The target is an ASCH domain-containing protein from Alphaproteobacteria.

Target sequence: MYFAYRGDARRDIRSLTTFEAILAGERTSTTRYPDWPGYGRWERLQPGEHVRFFEDRHMTGRFVDVVVDSIEPINLATCPAERLEAWSKAEGWSPAYGRRSGRQHGPGLQIRYRPV

Starting nanobody, numbered sequentially along the chain: QVQLQESGGGLVQAGGSLRLSCAASGSISNVLLLGWYRQAPGKQRELVAAILRGGVKQYANSVKGRFTISRDNAANTVYLQMNSLKPEDTAVYYCNVLLLLDSRNTKDYWGQGTQVTVSS

This is the structural model for those sequences.
Amino acid sequence: MYFAYRGDARRDIRSLTTFEAILAGERTSTTRYPDWPGYGRWERLQPGEHVRFFEDRHMTGRFVDVVVDSIEPINLATCPAERLEAWSKAEGWSPAYGRRSGRQHGPGLQIRYRPV
Amino acid sequence: QVQLQESGGGLVQAGGSLRLSCAASGSISNVLLLGWYRQAPGKQRELVAAILRGGVKQYANSVKGRFTISRDNAANTVYLQMNSLKPEDTAVYYCNVLLLLDSRNTKDYWGQGTQVTVSS
Repeated sequence: MYFAYRGDARRDIRSLTTFEAILAGERTSTTRYPDWPGYGRWERLQPGEHVRFFEDRHMTGRFVDVVVDSIEPINLATCPAERLEAWSKAEGWSPAYGRRSGRQHGPGLQIRYRPV
Repeated sequence: QVQLQESGGGLVQAGGSLRLSCAASGSISNVLLLGWYRQAPGKQRELVAAILRGGVKQYANSVKGRFTISRDNAANTVYLQMNSLKPEDTAVYYCNVLLLLDSRNTKDYWGQGTQVTVSS
């Protein structure tokens, strides 16, 4: 799996890449939707599973190994504001972006993890 | 500014050992990642070993059990001990440091590289 994103300020509240934010301890989850490529791999993750996250999509550069803490349903379009704010802090996306993404994609999975 | 200088490369027979060093010219603080990468001719650069923030060490599967990464904070130096060397370990080895400058900015430093050649 990979992360190769440096955010738009309207979307990303931290300006760090996903890889950098995970290493800094500032990003602790990722949200995936059924209509996205590769969803099946994310859907099959289990708590305690080890996953290698690469900095770029070619999976030849820097990486961070994580352990999965939880996989939980989330509907970013409809969830309470408190849940949305927690999600925003955990993933580094703005609450407004979260609402838009949820309206576009519907319910998804929030995968929580920590570096090992 | 931080400058990184690798040393300790050279020519060695298969089964031999080398110790690479990476000296940093400035103080290294608030480190996200310290690592050794390598690039063989015609191939992409690949991670060999890293020390992450918090001290966790990671190794490429191809070197696990043979290579050891370490850090000497007093000497401001990162090491790669390479044992049981194989011809496929032949590459230019690069030192890398990723610093967190503040809550929104990082700085990525790379050395010039040191050649390791393992003959059969």

All structures and binding effects described here are predicted by computation; none is measured in a laboratory.

## Mutant 1: positions 33 and 100

L33M changes a CDR1 leucine resting against the target's Leu23 and Arg62, while L100R replaces a CDR3 leucine lying on target Leu16. The mutant is predicted to bind better and becomes the baseline. Met33 keeps both contacts and also reaches target Phe19, and Arg100 forms a salt bridge with target Glu26. Longer reach and a complementary charge could each contribute.

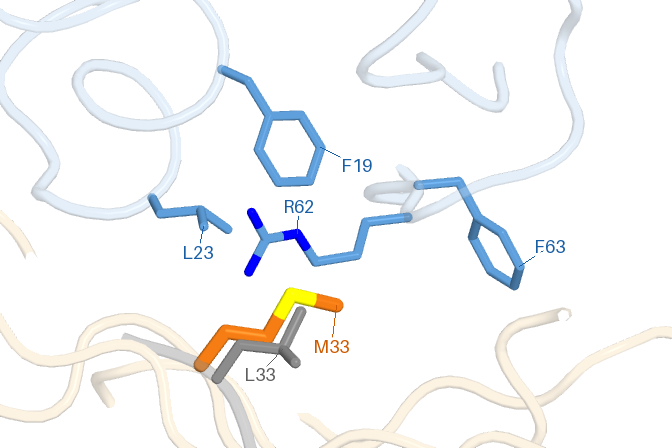
L33M beside target Phe19, Leu23, Arg62 and Phe63, with the old side chain gray, the new one orange and target residues blue. The close-ups each come from a single predicted structure, whose polar contacts are dashed; some don't hold up in repeat predictions, and the text doesn't count them.

## Mutant 2: positions 32, 33 and 100

L32M alters the CDR1 contact with the target's helical Leu23 and Ala24, M33L restores the original leucine, and R100K changes the partner of target Glu26. Computed binding goes down sharply, and no reliable pose emerges. Leu33 already worked in the starting design and lysine keeps the charge, which casts some suspicion on Met32.

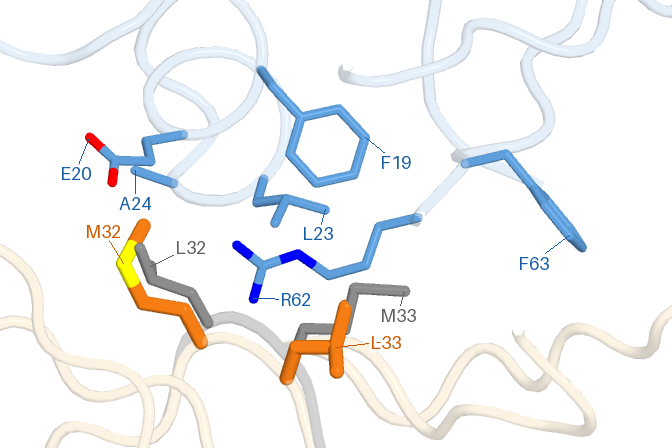
L32M and M33L overlaid on the baseline pose, near target Phe19, Leu23, Ala24 and Arg62.

## Mutant 3: positions 53 and 100

Arg53 in CDR2 hydrogen-bonds to the backbone of target Leu23 and Ala24, and Arg100 pairs with target Glu26. With R53D and R100Y, the nanobody is expected to be a much weaker binder and cannot be placed with confidence. Aspartate cannot donate arginine's hydrogen bonds and tyrosine cannot form a salt bridge, so either swap may be responsible.

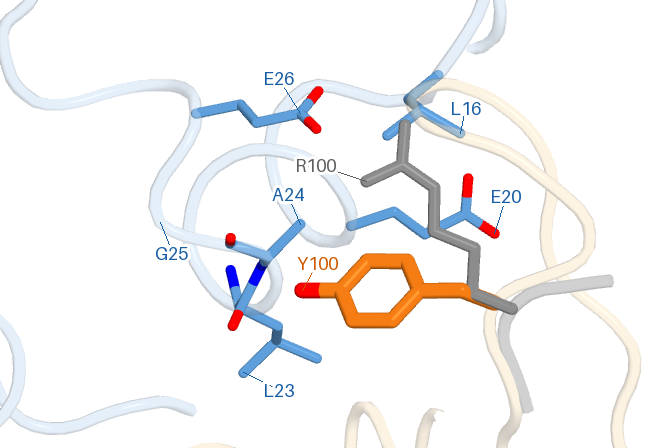
R100Y overlaid on the baseline pose, near target Leu16, Ala24 and Glu26.

## Mutant 4: positions 56, 105 and 106

V56L enlarges a CDR2 residue lying against target Val116. In CDR3, N105D changes a residue that grazes target Leu16, and T106H replaces a hydrogen-bond partner of target Glu20. The modelled interface deteriorates severely, leaving no dependable pose. Histidine may not reproduce threonine's compact fit, and the new aspartate may be unwelcome near Glu20.

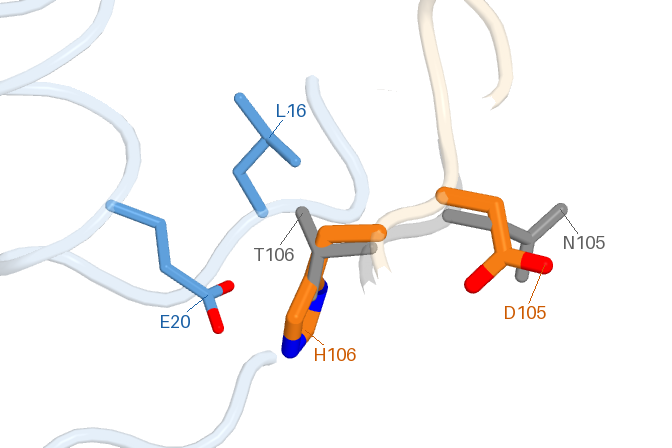
T106H and N105D with target Leu16 and Glu20.

## Mutant 5: positions 96 and 104

N96H and R104G act on CDR3, where Asn96 only brushes target Arg62 and Arg104 leans on target Ser15. The pair is predicted to be strongly deleterious, and the binding position becomes uncertain. Glycine removes a contacting side chain and may loosen the loop, while histidine could crowd Arg62.

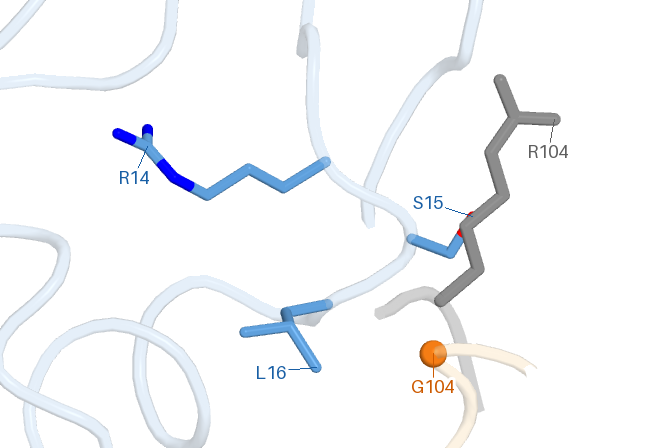
R104G with target Arg14, Ser15 and Leu16.

## Mutant 6: positions 59 and 100

Y59W changes a CDR2 residue whose backbone hydrogen-bonds to target Arg52, and R100K changes the salt-bridge partner of target Glu26. The combination is predicted to be about neutral, so the baseline stays.

Both interactions survive, plausibly because the first needs only backbone and the second only a suitably placed positive charge. Elsewhere, the binder's Arg53 loses its bond to target Leu23, but its Lys64 no longer sits close to the like-charged target Arg52.

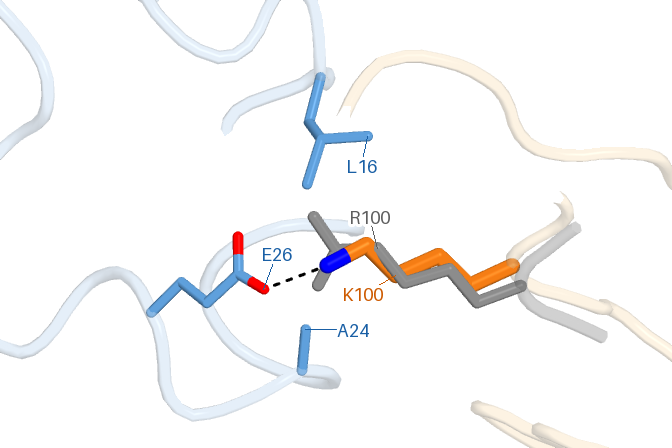
R100K with target Leu16, Ala24 and Glu26.

## Mutant 7: positions 52 and 100

R100K, opposite target Glu26, now accompanies L52Y, which replaces a CDR2 leucine nestled against target Leu23. This mutant is predicted to bind far worse and has no credible pose. Since Lys100 is tolerated in mutant 6, tyrosine is the likelier cause, perhaps because its ring does not fit the leucine's space.

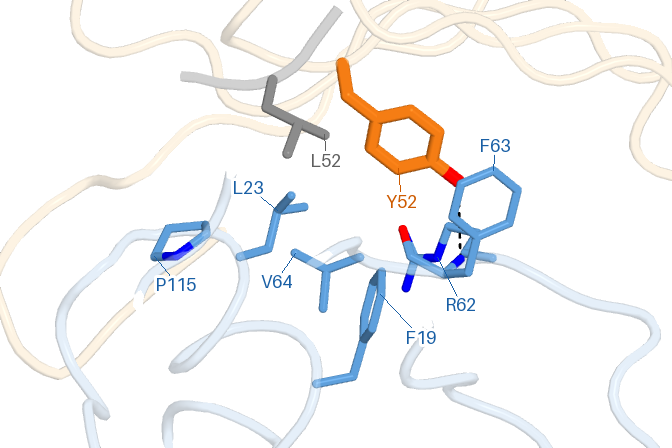
L52Y with target Phe19, Leu23, Arg62, Phe63, Val64 and Pro115.

## Mutant 8: positions 33 and 52

M33A and L52N change two binder residues that touch target Leu23, with Met33 also meeting Phe19 and Arg62. Computed binding falls steeply. The nanobody adopts a different pose, with Ala33 against target Arg103 and Asn52 bonded to the backbone of target Gln104. Losing so much nonpolar surface probably undermines the original site.

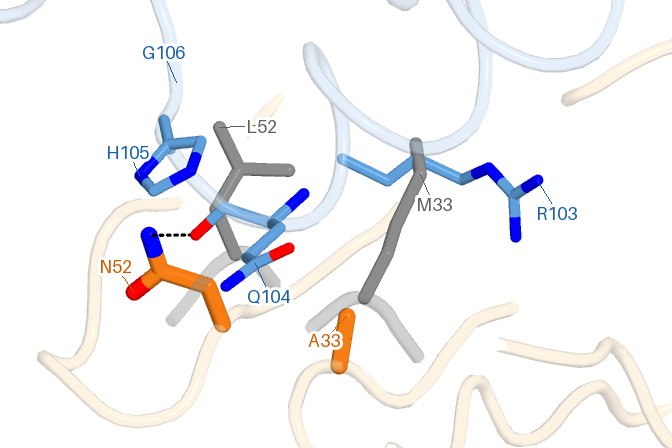
L52N and M33A near target Arg103, Gln104, His105 and Gly106, with the baseline overlaid on the mutant's pose.

## Mutant 9: positions 98 and 108

In CDR3, Leu98 lies at the fringe of target Glu20, Leu23 and Arg62, while Asp108 forms a salt bridge with Arg62. L98V with D108G is expected to give a far weaker binder. No trustworthy pose remains. Removing the acidic partner of Arg62 is the obvious explanation, though valine may also cost something.

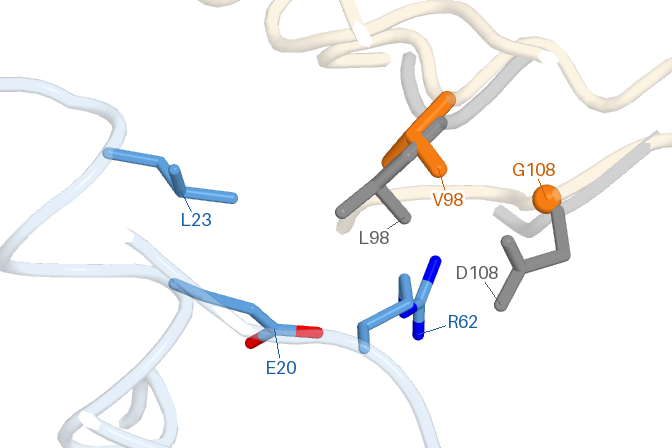
L98V and D108G overlaid on the baseline pose, near target Glu20, Leu23 and Arg62.

## Mutant 10: positions 56 and 108

V56I adds a carbon to the residue touching target Val116, and D108R reverses the charge facing target Arg62. The modelled interface deteriorates drastically, with no well-defined placement. Two arginines would repel each other, but the isoleucine cannot be cleared of blame.

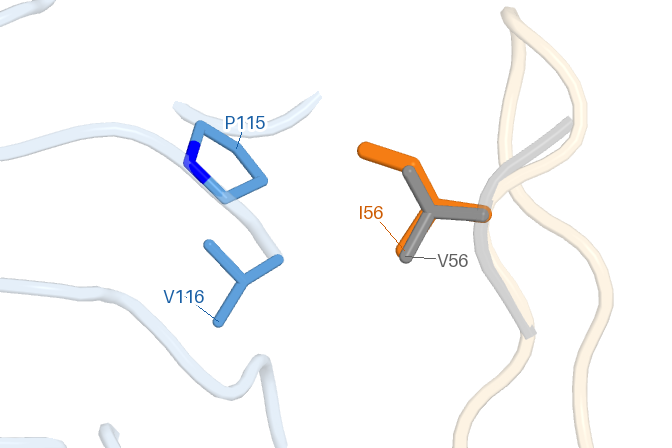
V56I overlaid on the baseline pose, beside target Pro115 and Val116.

## Mutant 11: positions 56 and 98

V56I, at the contact with target Val116, is paired with L98I, at the edge of target Glu20, Leu23 and Arg62. Together they are predicted to be highly deleterious.

Ile56 touches target Pro115 as well as Val116, and Ile98 settles against Arg62, which the binder's Met33 no longer contacts. These modest shifts do not explain so large a loss.

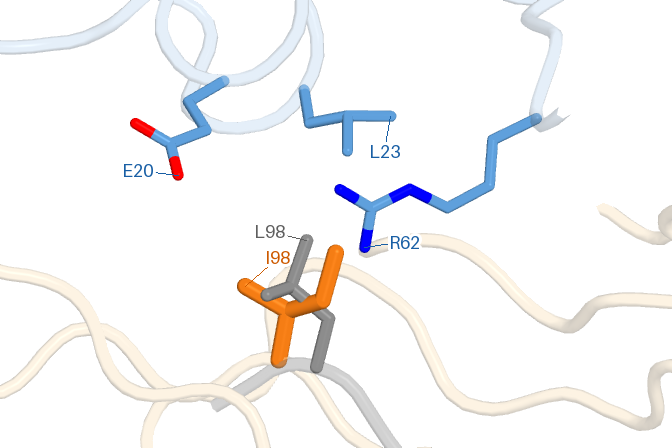
L98I with target Glu20, Leu23 and Arg62.

## Mutant 12: positions 53, 59 and 98

R53Q shortens the hydrogen-bond donor to target Leu23 and Ala24, Y59W changes the residue whose backbone meets target Arg52, and L98W enlarges a marginal contact with Glu20, Leu23 and Arg62. The mutant is predicted to bind much worse, and its pose is unresolved. Trp59 is tolerated in mutant 6, which points toward lost reach at 53 or crowding at 98.

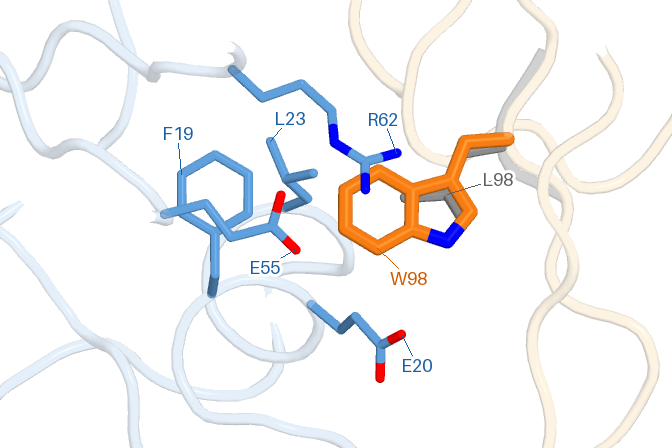
L98W with target Phe19, Glu20, Leu23, Glu55 and Arg62.

## Mutant 13: positions 98 and 103

L98D and S103W replace two lightly engaged CDR3 residues, Leu98 near target Glu20, Leu23 and Arg62, and Ser103 near target Arg14 and Leu16. Computed binding drops heavily, without a convincing pose. Every swap at 98 so far accompanies a large loss, so leucine's shape may support the loop, although none is tested alone.

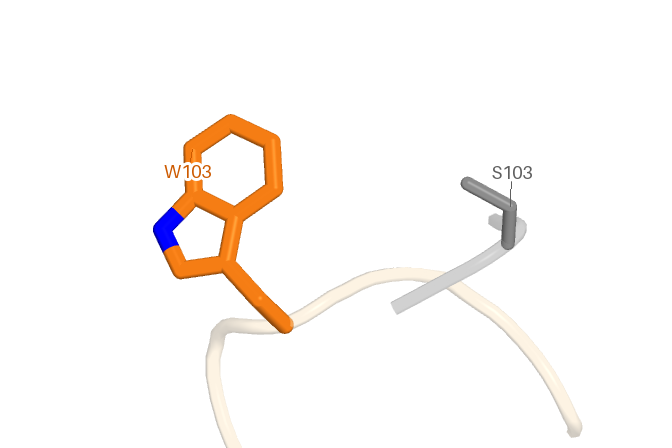
S103W overlaid on the baseline pose, with no target residue close enough to draw.

## Mutant 14: positions 53 and 106

Arg53 bonds to the target backbone at Leu23 and Ala24, and Thr106 to target Glu20. R53M with T106K is expected to make a much weaker binder, one that cannot be reliably positioned. Methionine cannot donate those bonds. Lysine complements Glu20 in charge but may be too long for threonine's place.

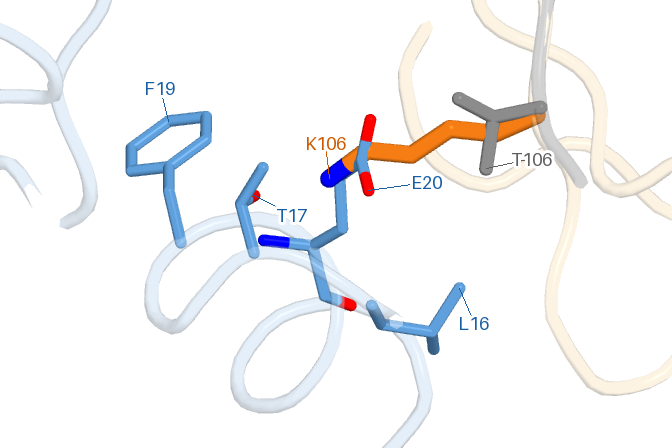
T106K overlaid on the baseline pose, near target Leu16, Thr17, Phe19 and Glu20.

## Mutant 15: positions 58 and 105

Q58N shortens a CDR2 residue that lies against target Val64 and Asp65 and bonds to the backbone of Asp65 and Val116. N105S trims the residue skimming target Leu16. The modelled interface improves, and both swaps enter the baseline.

Asn58 keeps both hydrogen bonds but leaves Val64, Ser105 still hardly meets Leu16, and the binder's Met33 loses target Phe19. The contacts do not explain the gain, though a shorter amide might hold the same bonds at less cost in flexibility.

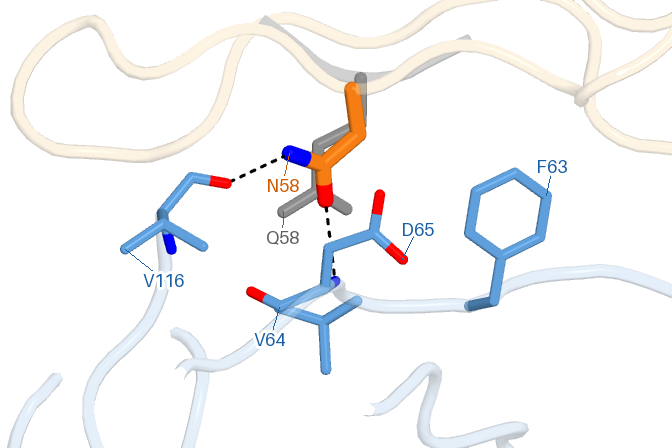
Q58N with target Phe63, Val64, Asp65 and Val116.

## Mutant 16: positions 58 and 100

N58Q and R100L restore two starting residues, replacing the asparagine bonded to target Asp65 and Val116 and the arginine paired with target Glu26. The mutant is predicted to bind worse.

Gln58 regains Val64 but lacks the bond to Val116, and Leu100 returns to target Leu16. The binder's Arg53 also loses its bond to target Leu23, and its Leu47 leaves target Arg62. The lost polar interactions probably outweigh the recovered packing.

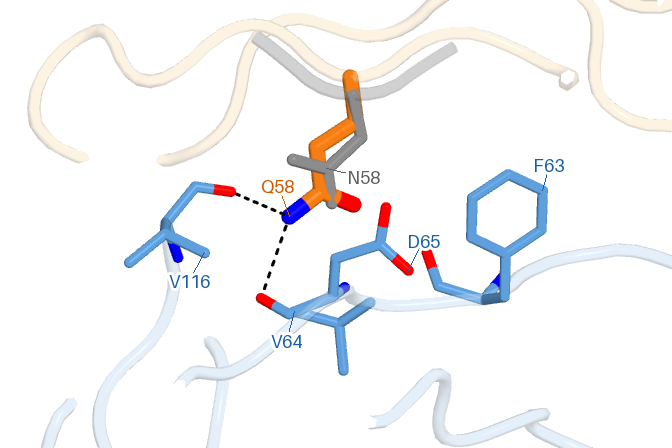
N58Q with target Phe63, Val64, Asp65 and Val116.

## Mutant 17: positions 100 and 106

R100K and T106P change the CDR3 partners of target Glu26 and Glu20, respectively. Computed binding goes down markedly, and no pose is well supported. Given the earlier tolerance of Lys100, proline is the main suspect: it has no hydroxyl for Glu20 and constrains the backbone.

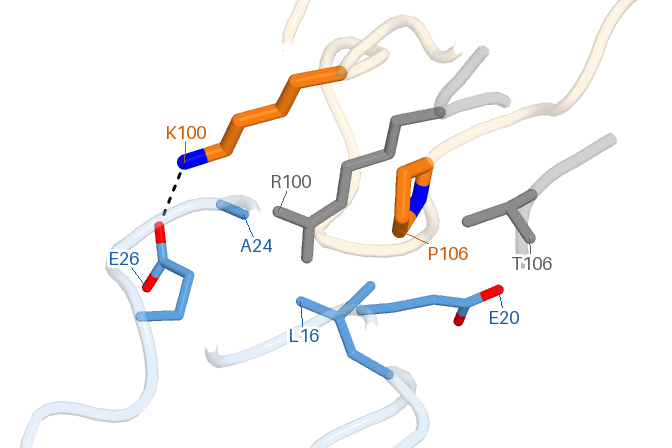
T106P and R100K with target Leu16, Glu20, Ala24 and Glu26.

## Mutant 18: positions 33, 54 and 56

M33Y replaces the methionine against target Leu23 and Arg62. In CDR2, G54N adds a side chain where there is no steady contact, and V56G removes the one touching target Val116. The trio is predicted to be beneficial and becomes the baseline.

Tyr33 keeps both contacts, adds target Phe63 and hydrogen-bonds to its backbone. Asn54 bonds to the backbone of target Pro115, while Gly56 scarcely meets Val116. The binder's Leu52 gains target Val64, and its Leu47 loses target Arg62. The new hydrogen bonds plausibly help, perhaps with glycine making room, but no swap can be credited alone.

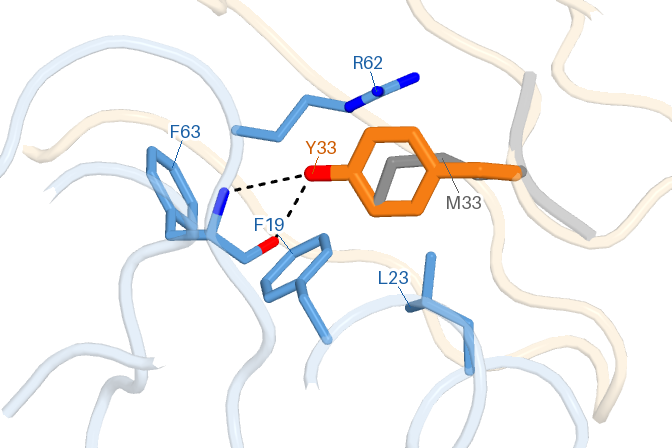
M33Y with target Phe19, Leu23, Arg62 and Phe63.

## The resulting design

Mutant 18 is the best design overall, carrying L33Y, G54N, V56G, Q58N, L100R and N105S relative to the start. It is predicted to bind far better than the starting nanobody, with a confidently modelled interface.

Final sequence: QVQLQESGGGLVQAGGSLRLSCAASGSISNVLYLGWYRQAPGKQRELVAAILRNGGKNYANSVKGRFTISRDNAANTVYLQMNSLKPEDTAVYYCNVLLRLDSRSTKDYWGQGTQVTVSS

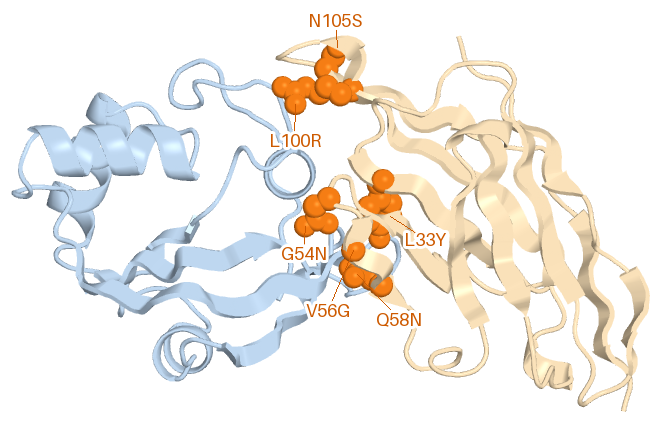
The final complex, with the target pale blue, the binder pale orange and side chains that differ from the start as orange spheres.

## What this target wants

The predictions favor nonpolar cover for the target's Leu23, Ala24, Phe63 and Val64, supplied by the binder's Leu32, Tyr33, Leu52 and framework Leu47. They also favor hydrogen bonds to exposed target backbone: Tyr33 to Phe63, Arg53 to Ala24, Asn54 to Pro115, and Asn58 to Asp65 and Val116. Target Arg52 bonds to the binder's Asn61 and the backbone of position 59, where tryptophan also appears acceptable.

In CDR3, the preference is for a positive residue at 100 facing target Glu26, a small hydroxyl-bearing residue at 106 for Glu20, and an acid at 108 for Arg62, which also rests against the binder's Tyr37. The binder's Arg104 holds target Ser15.

The predictions argue against stripping nonpolar bulk from 33 and 52, putting tyrosine at 52, enlarging 56, or replacing Arg53, Thr106, Asp108 or even the lightly engaged Leu98. Because every mutant combines swaps, these preferences for individual positions remain inferences.